# Mutating a minibinder against the sulfur carrier protein CysO

The target is CysO from Planctomycetota: MKVIIPTALRKHTDGQNHLSVTATTVEDALNQVVTAHPELRSSLFDDANQLVSFVNVFVNDRNIRDLENEATPLNETDEILLVPAIAGG

The starting binder is: SSPREKLLGLFSLLVALVNAAKVGSAKQRKDMKEDYGEILDRRLRKFKREHPNASDEIINDFKTIFNLAMDGKFSQVDLDSLLKKIRAVQ

In silico complex, binder last:
């Protein structure tokens, strides 16, 4: 599956606009991304290893909060989108 | 899933993008237009291929609202009208 990297984070992925991973869940996919690009960790996870509140994660067109969150299963053709969330709640 | 459910998913993504654009700078909106514009267009084309009788008006409304939001023209964004059209889909 493909993880879409927005412009703000491409300084941490050698300019790549997407990364290909083989993962069974969203958690597995994001952990592989951070393992490959450690500078992304603070953009995706807080100190408690939970997803940061300022990024929404979509599998295709569905926010994972409407699915199984990090446990959401992935298919090989799925796309993971990282979309800025409104910070300041 | 039904065509209405697929459109509701796309609408949820559109709302997230509009909300992010509202709090972003002009540069951030330009970056978002590049980051998400082709993705939205590709997904709308896929939806039309899978549902050839789907309303062109709904598909065009998605594109119009996205472009208005990325251009900072938020007073012209009408998400409520689009949602009503989606909810009326069989």
């Amino acid at each position: 599956m493909k993880v879409i990297i927005p412009t703000a984070l491409r300084k941490h992925t050698d300019g790549q606009n997407h990364l290909s991973v083989t993962a069974t869940t969203v958690e597995d996919a994001l952990n592989q991304v951070v393992t490959a690009h450690p500078e992304l960790r603070s953009s995706l996870f807080d100190d408690a290893n939970q997803l940061v509140s300022f990024v929404n994660v979509f599998v295709n067109d569905r926010n994972i909060r409407d699915l199984e969150n990090e446990a959401t299963p992935l298919n090989e053709t799925d796309e993971i989108l990282l979309v800025p969330a409104i910070a300041g709640g | 899933s039904s065509p209405r459910e697929k459109l509701l998913g796309l609408f949820s993504l559109l709302v997230a993008l509009v909300n992010a654009a509202k709090v972003g700078s002009a540069k951030q909106r330009k970056d978002m237009k590049e980051d998400y514009g082709e993705i939205l267009d590709r997904r709308l084309r896929k939806f039309k291929r899978e549902h050839p009788n789907a309303s062109d008006e709904i598909i065009n409304d998605f594109k119009t609202i996205f472009n208005l939001a990325m251009d900072g023209k938020f007073s012209q964004v009408d998400l409520d009208s689009l949602l009503k059209k989606i909810r009326a889909v069989q």

Every structure and outcome here is a computer prediction, and none has been measured in a laboratory.

1. Binder Leu13 packs against target Phe58 and Leu81, and binder Ala20 against target Pro84. What do L13M and A20L do to the starting design, our first template? Predicted affinity is lower, so the template stays. The new side chains keep the same partners, while binder Tyr36 gains contact with target Leu81 and binder Arg43 loses its salt bridge to target Asp61. The longer side chains may shift the helices a little.

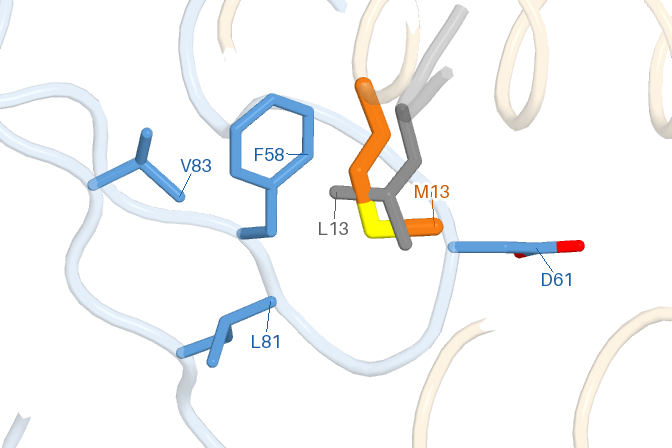
L13M is shown with the old side chain in gray, the new one in orange, and target Phe58, Asp61, Leu81 and Val83 in blue. Here and below, any dashes link polar atoms that lie close in one sampled model; the text follows the consensus of the predictions, so the two can differ.

2. Binder Asp35 rests on target Pro6 and Thr7, hydrogen bonds to Thr7 and pairs with Arg10. Binder Arg43 touches target Asn60 and Leu81 and forms salt bridges with Asp61 and Glu79. What follows from D35L and R43T? The modelled interaction gets much weaker, and the mutant cannot be placed reliably on the target. Lost polar contacts are a plausible cause, but the two mutations cannot be judged separately.

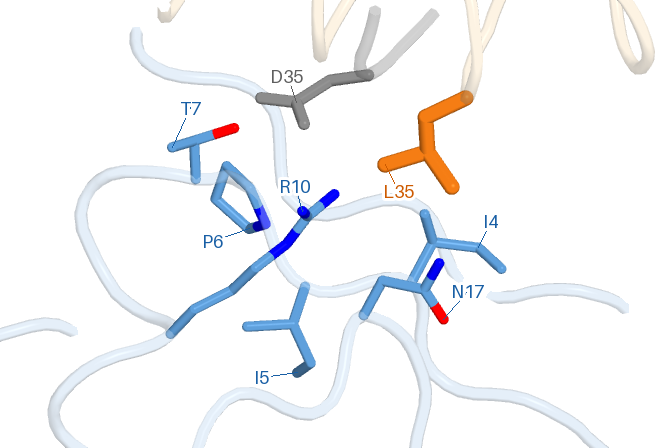
D35L is shown near target Pro6, Thr7 and Arg10.

3. In the binder's first helix, Gly9 only grazes target Asp61 and Arg62, as Ser12 does target Phe58. How does the G9Q, S12G mutant fare? It is predicted to strengthen binding and becomes the template. Gln9 packs against target Arg62, while Gly12 makes no lasting contact. The added packing probably helps, though removing the serine may also contribute.

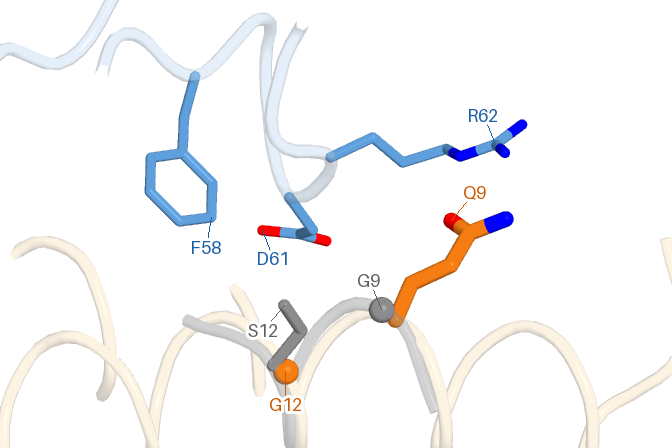
G9Q and S12G are shown with target Phe58, Asp61 and Arg62.

4. Binder Leu17 lies against target Val83, and Glu38, in the binder's second helix, has no stable partner on the target. What happens with L17I and E38P? Predicted affinity is higher, and both mutations are carried forward. Ile17 only brushes target Val83, but binder Gln9 reaches target Asp61, binder Ala16 reaches target Asn56, and binder Ala20 moves from target Pro84 to Ala85. The first helix may be seated better, although the contacts do not reveal the role of the proline, which usually disturbs a helix.

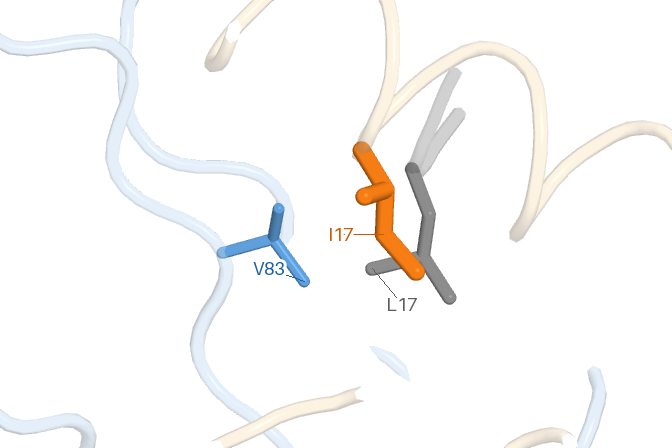
L17I is shown beside target Val83.

5. Binder Gln28 hydrogen bonds to the backbone of target Ile86, and binder Asp35 engages target Pro6, Thr7 and Arg10. What is the effect of Q28E and D35E? They are predicted to weaken binding greatly. Glu35 keeps the polar contacts, but Glu28 merely rests on Ile86, and binder Val23 loses its backbone hydrogen bond to target Gly88. Charged glutamate cannot donate a hydrogen bond as glutamine does, which may loosen the hold on the target's C-terminal tail.

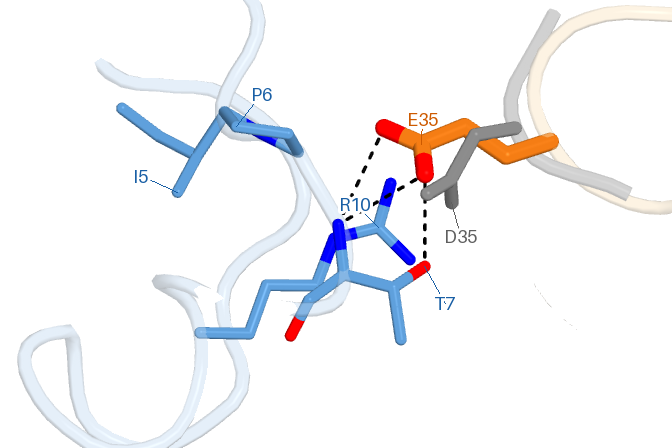
D35E is shown with target Pro6, Thr7 and Arg10.

6. Binder Arg43 hydrogen bonds to the backbone of target Asn60 and pairs with Asp61 and Glu79, while Ser75, in a binder loop, makes no consistent contact. How do R43A and S75G change the prediction? The modelled interaction gets stronger, making this mutant the template. Ala43 scarcely reaches target Asp61, and binder Tyr36 gains packing on target Pro6. The contacts do not readily explain the gain, but exposed salt bridges often contribute little because water competes for the charges.

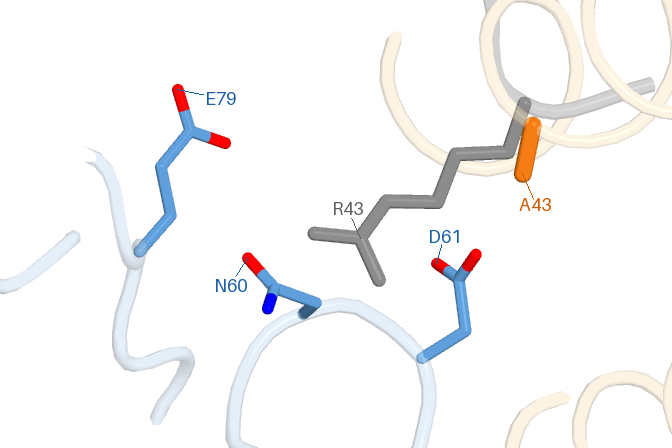
R43A is shown with target Asn60, Asp61 and Glu79.

7. Binder Ala20 sits against target Ala85, and binder Asp35 against target Pro6, Thr7 and Arg10. What do A20L and D35L bring? Predicted affinity is far lower. Leu20 meets target Pro84 instead, and Leu35 touches only target Ile4. Leucine can supply neither the hydrogen bonds nor the charge of aspartate, a likely cost here as in mutant 2, and bulk at position 20 may add to it.

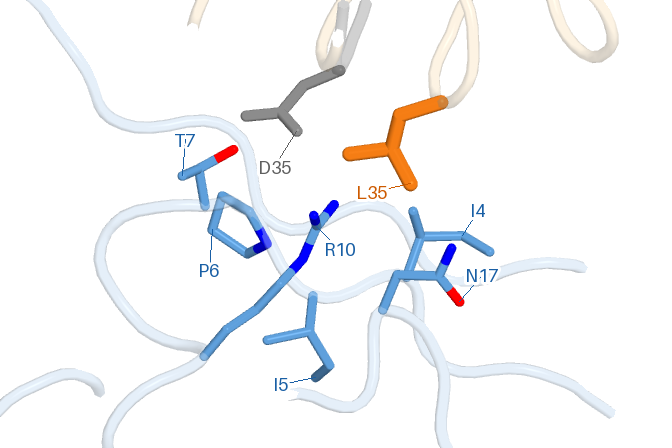
D35L is shown with target Ile4, Pro6, Thr7 and Arg10.

8. Binder Gln9 contacts target Arg62, and binder Leu13 contacts target Phe58. What results from Q9A and L13H? The modelled interaction becomes much weaker. Ala9 hardly reaches the target, His13 lies on target Phe58 and Leu81, and binder Val23 loses its tail contacts. A polar ring probably suits this hydrophobic patch poorly, and the lost glutamine packing may also matter.

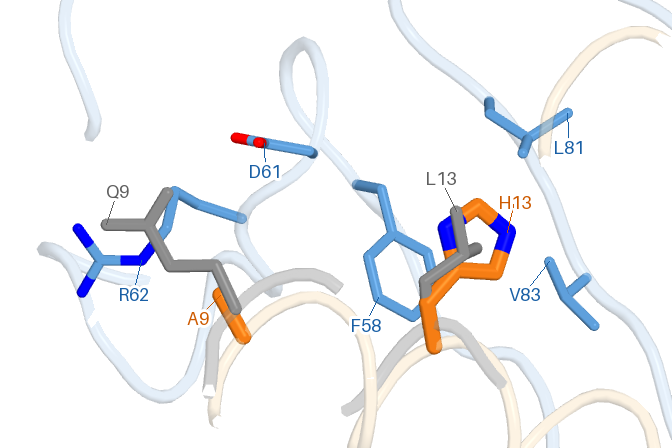
L13H and Q9A are shown with target Phe58, Asp61, Arg62 and Leu81.

9. Binder Lys6 has no regular target partner, whereas binder Gln28 bonds to the backbone of target Ile86. How do K6Y and Q28H perform? The pair is predicted to weaken binding sharply. Tyr6 gains a hydrogen bond to target Asp61, but His28 trades the Ile86 bond for packing on target Ala87, and binder Val23 lets go of target Gly88. The new bond apparently cannot make up for a looser tail.

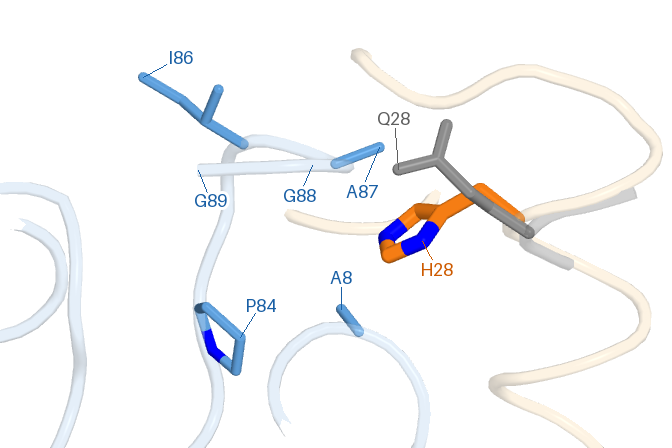
Q28H is shown with target Ile86, Ala87 and Gly88.

10. Binder Leu13 and Ala16 both pack against target Phe58, and Ala16 also meets target Asn56. What happens with L13W and A16Y? Predicted affinity is much lower, and no dependable arrangement of the complex emerges. The helix lies close to the target's strands here, so there is probably no room for two large rings.

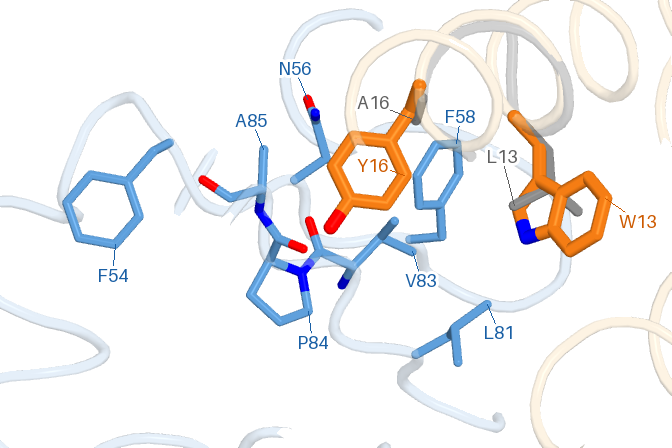
A16Y and L13W are laid onto the template's pose, with target Asn56, Phe58, Leu81 and Val83.

11. Binder Ala20 touches target Ala85, and binder Asp31 touches target Thr7. Where do A20W and D31T lead? To a far weaker modelled interaction. Thr31 keeps the Thr7 contact and Trp20 covers target Pro84 and Ala85, but binder Ala16 loses target Asn56, and binder Val23 slips from target Ala85 and Ala87 to Ile86. As with leucine, a larger residue at position 20 may displace its neighbours.

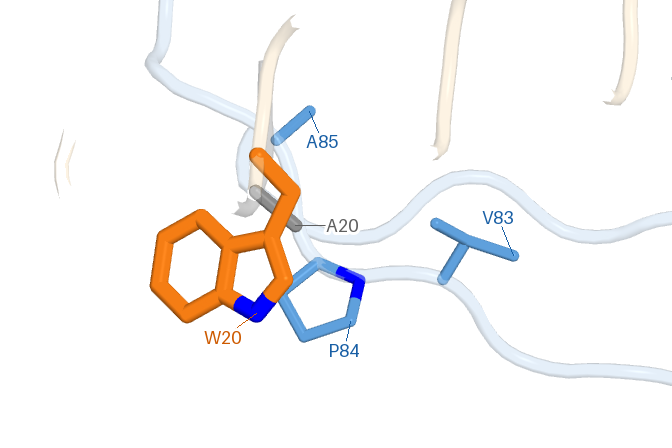
A20W is shown with target Val83, Pro84 and Ala85.

12. With binder Gln28 bonded to the backbone of target Ile86 and binder Asp31 against target Thr7, what do Q28L and D31Q do? They are predicted to weaken binding substantially. Gln31 still touches Thr7, but Leu28 packs on target Ala87, and binder Val23 loses target Ala87 and Gly88. The missing amide at position 28 is again a likely cause.

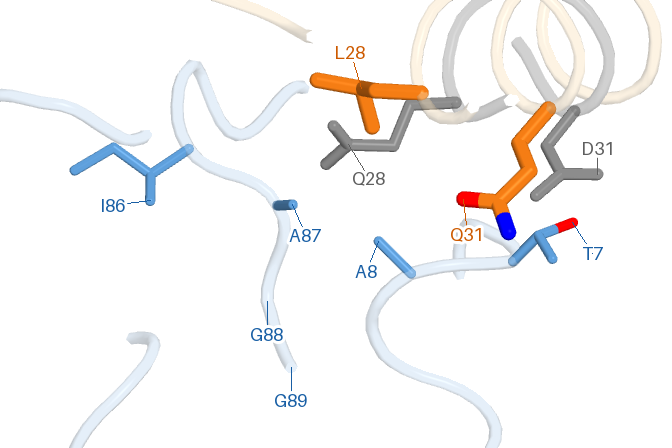
Q28L and D31Q are shown with target Thr7, Ile86, Ala87 and Gly88.

13. Binder Ala16 rests on target Asn56 and Phe58, while binder Val23 packs against target Ala85 and Ala87 and shares a backbone hydrogen bond with Gly88. What comes of A16G and V23E? Predicted affinity falls steeply. Gly16 only skims the target, Glu23 retains just Ala87, and binder Gln28 loses its bond to target Ile86. Glycine removes packing and may destabilize the helix, and a charge seems ill suited to the nonpolar tail.

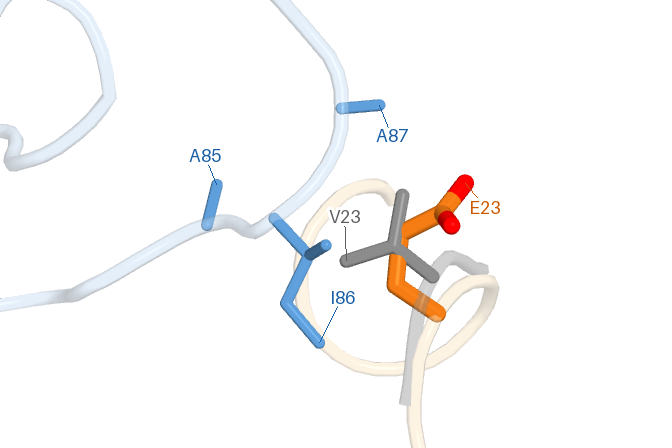
V23E is shown with target Ala85, Ile86 and Ala87.

14. In the current template, binder Gln28 still bonds to target Ile86, and binder Asp35 to target Thr7 and Arg10. How do Q28E and D35E behave now that Ala43 and Gly75 are present? The modelled interaction again gets much weaker. Glu28 has no lasting contact, and Glu35 keeps only the Arg10 salt bridge. Preserving the charge at position 35 does not rescue this pair, and aspartate's shorter reach may suit Thr7 better.

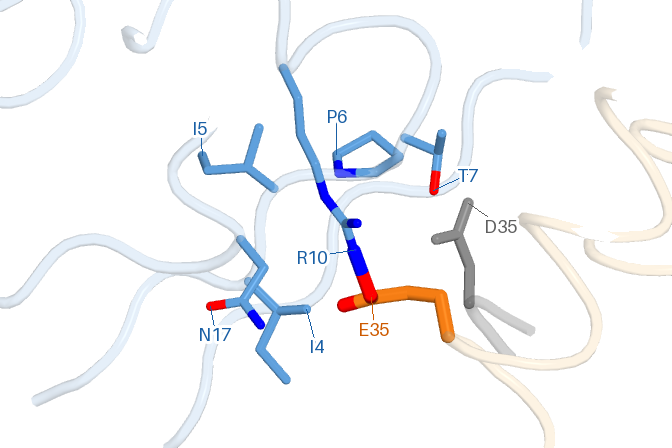
D35E is shown near target Ile4, Pro6, Thr7 and Arg10.

15. Binder Gln28 holds the backbone of target Ile86, and binder Ala43 just grazes target Asp61. What is the result of Q28A with A43R? Predicted affinity is lower. Arg43 recovers its links to target Asn60, Asp61 and Glu79, but Ala28 cannot bond to Ile86, and binder Val23 loses target Ala87 and Gly88. This suggests that the tail contacts are worth more than the restored salt bridges.

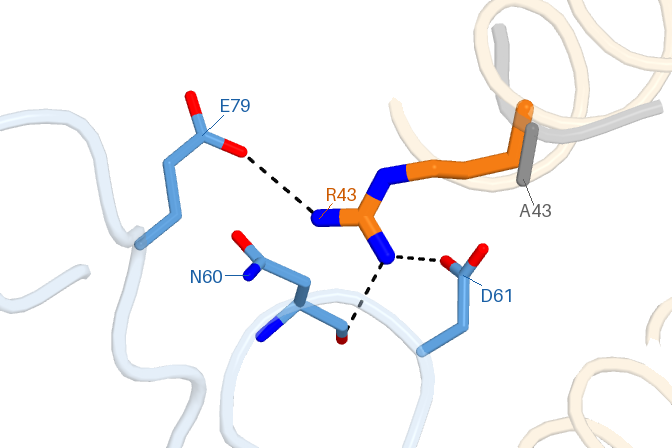
A43R is shown with target Asn60, Asp61 and Glu79.

16. Binder Val23 contacts target Ala85, Ala87 and Gly88, while binder Ala43 lies at the edge of target Asp61. What do V23T and A43K produce? They are predicted to weaken binding markedly. Lys43 bonds to target Asn60 and Asp61, and Thr23 hydrogen bonds to the backbone of target Ile86 while binder Gln28 no longer does. Threonine resembles valine in shape, but its hydroxyl may draw the tail into a poorer arrangement.

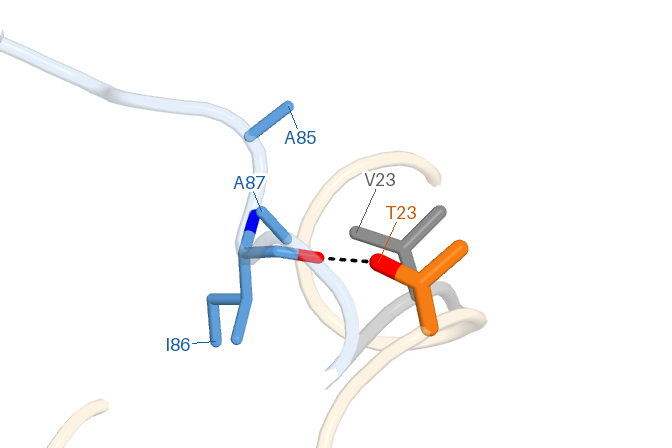
V23T is shown with target Ala85, Ile86 and Ala87.

17. Binder Leu13 lies on target Phe58, and binder Val23 along target Ala85, Ala87 and Gly88. How does the L13V, V23S mutant compare? Its predicted affinity is far lower. Val13 keeps Phe58 and adds target Asp61, but Ser23 only brushes target Ile86, and binder Ala20 and Gln28 lose their tail contacts. Like glutamate and threonine, serine points to a need for a nonpolar side chain at position 23.

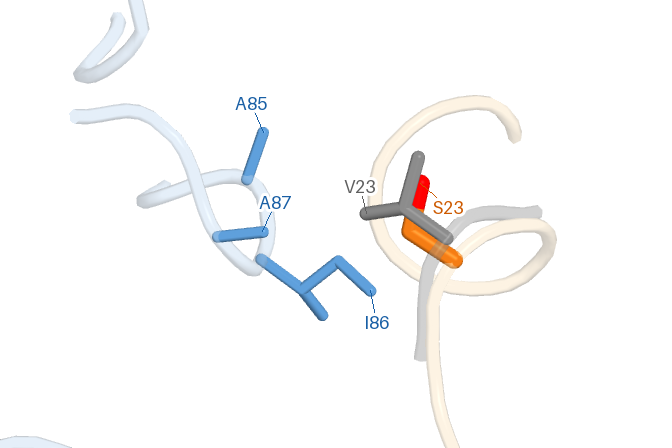
V23S is shown with target Ala85, Ile86 and Ala87.

18. Binder Ala16 fits against target Asn56 and Phe58, and binder Ile17 lightly touches target Val83. What follows from A16S and I17R? The modelled interaction is much weaker, with no trustworthy placement of the binder. There are no contacts to interpret, but a hydroxyl and a long charged side chain are probably costly beside this largely hydrophobic surface.

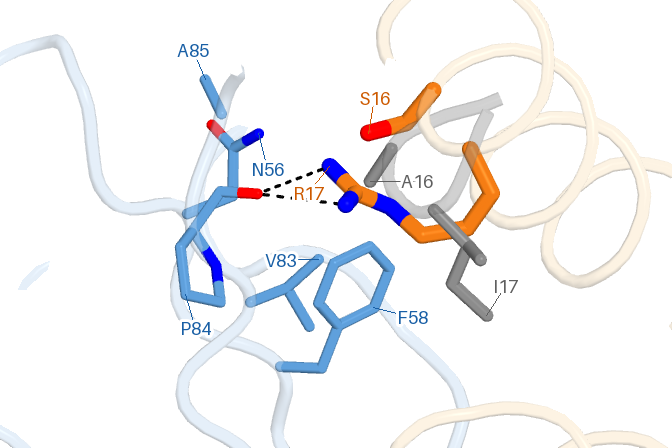
A16S and I17R are shown with target Asn56, Phe58 and Val83.

19. Binder Gln9 packs against target Arg62, and binder Gly12 is in faint contact with target Phe58. What do Q9G and G12D do? They are predicted to weaken binding. Gly9 gives up most of the Arg62 contact, Asp12 comes close to target Asp66, and binder Val23 loses its hold on the tail. Lost packing and repulsion between like charges may both contribute.

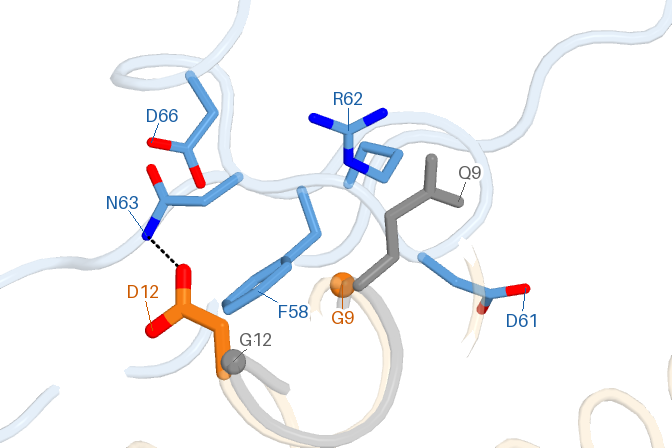
Q9G and G12D are shown with target Phe58, Asp61, Arg62 and Asp66.

The best design is mutant 6, which carries G9Q, S12G, L17I, E38P, R43A and S75G. Its interface is modelled with confidence, and its predicted affinity is far higher than that of the starting binder.

Its sequence is: SSPREKLLQLFGLLVAIVNAAKVGSAKQRKDMKEDYGPILDRALRKFKREHPNASDEIINDFKTIFNLAMDGKFGQVDLDSLLKKIRAVQ

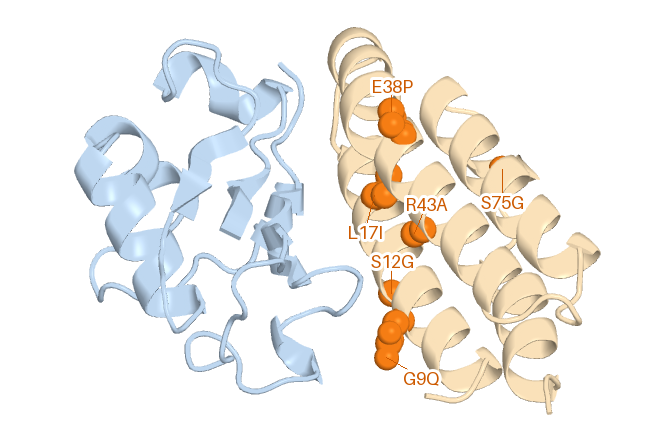
The final complex is shown with the target in pale blue, the binder in pale orange, and side chains that differ from the start as orange spheres.

The predictions favor a binder that covers the target's strands with compact nonpolar residues. On the binder's first helix, that means leucine at 13 against target Phe58, and alanines at 16 and 20 against target Asn56, Phe58 and Ala85. Binder Gln9 and Leu10 add packing on target Arg62 and Asp61. The predictions also favor holding the target's tail, using nonpolar Val23 against target Ala85 and Ala87 and the amide of binder Gln28 on the backbone of target Ile86.

On the second helix, they favor aspartate at 35 for target Thr7 and Arg10. Binder Tyr36 and Ile39 cover the hydrophobic surface around target Leu81, and binder Arg42 pairs with target Glu79, though these three are untested by mutation. Position 43 needs no positive charge. Since all mutations come in pairs, single-residue preferences are inferences, but the predictions argue against bulk at 16 and 20, rings at 13, polar side chains at 16, 17 and 23, an acid at 12, and replacing Gln28 or Asp35.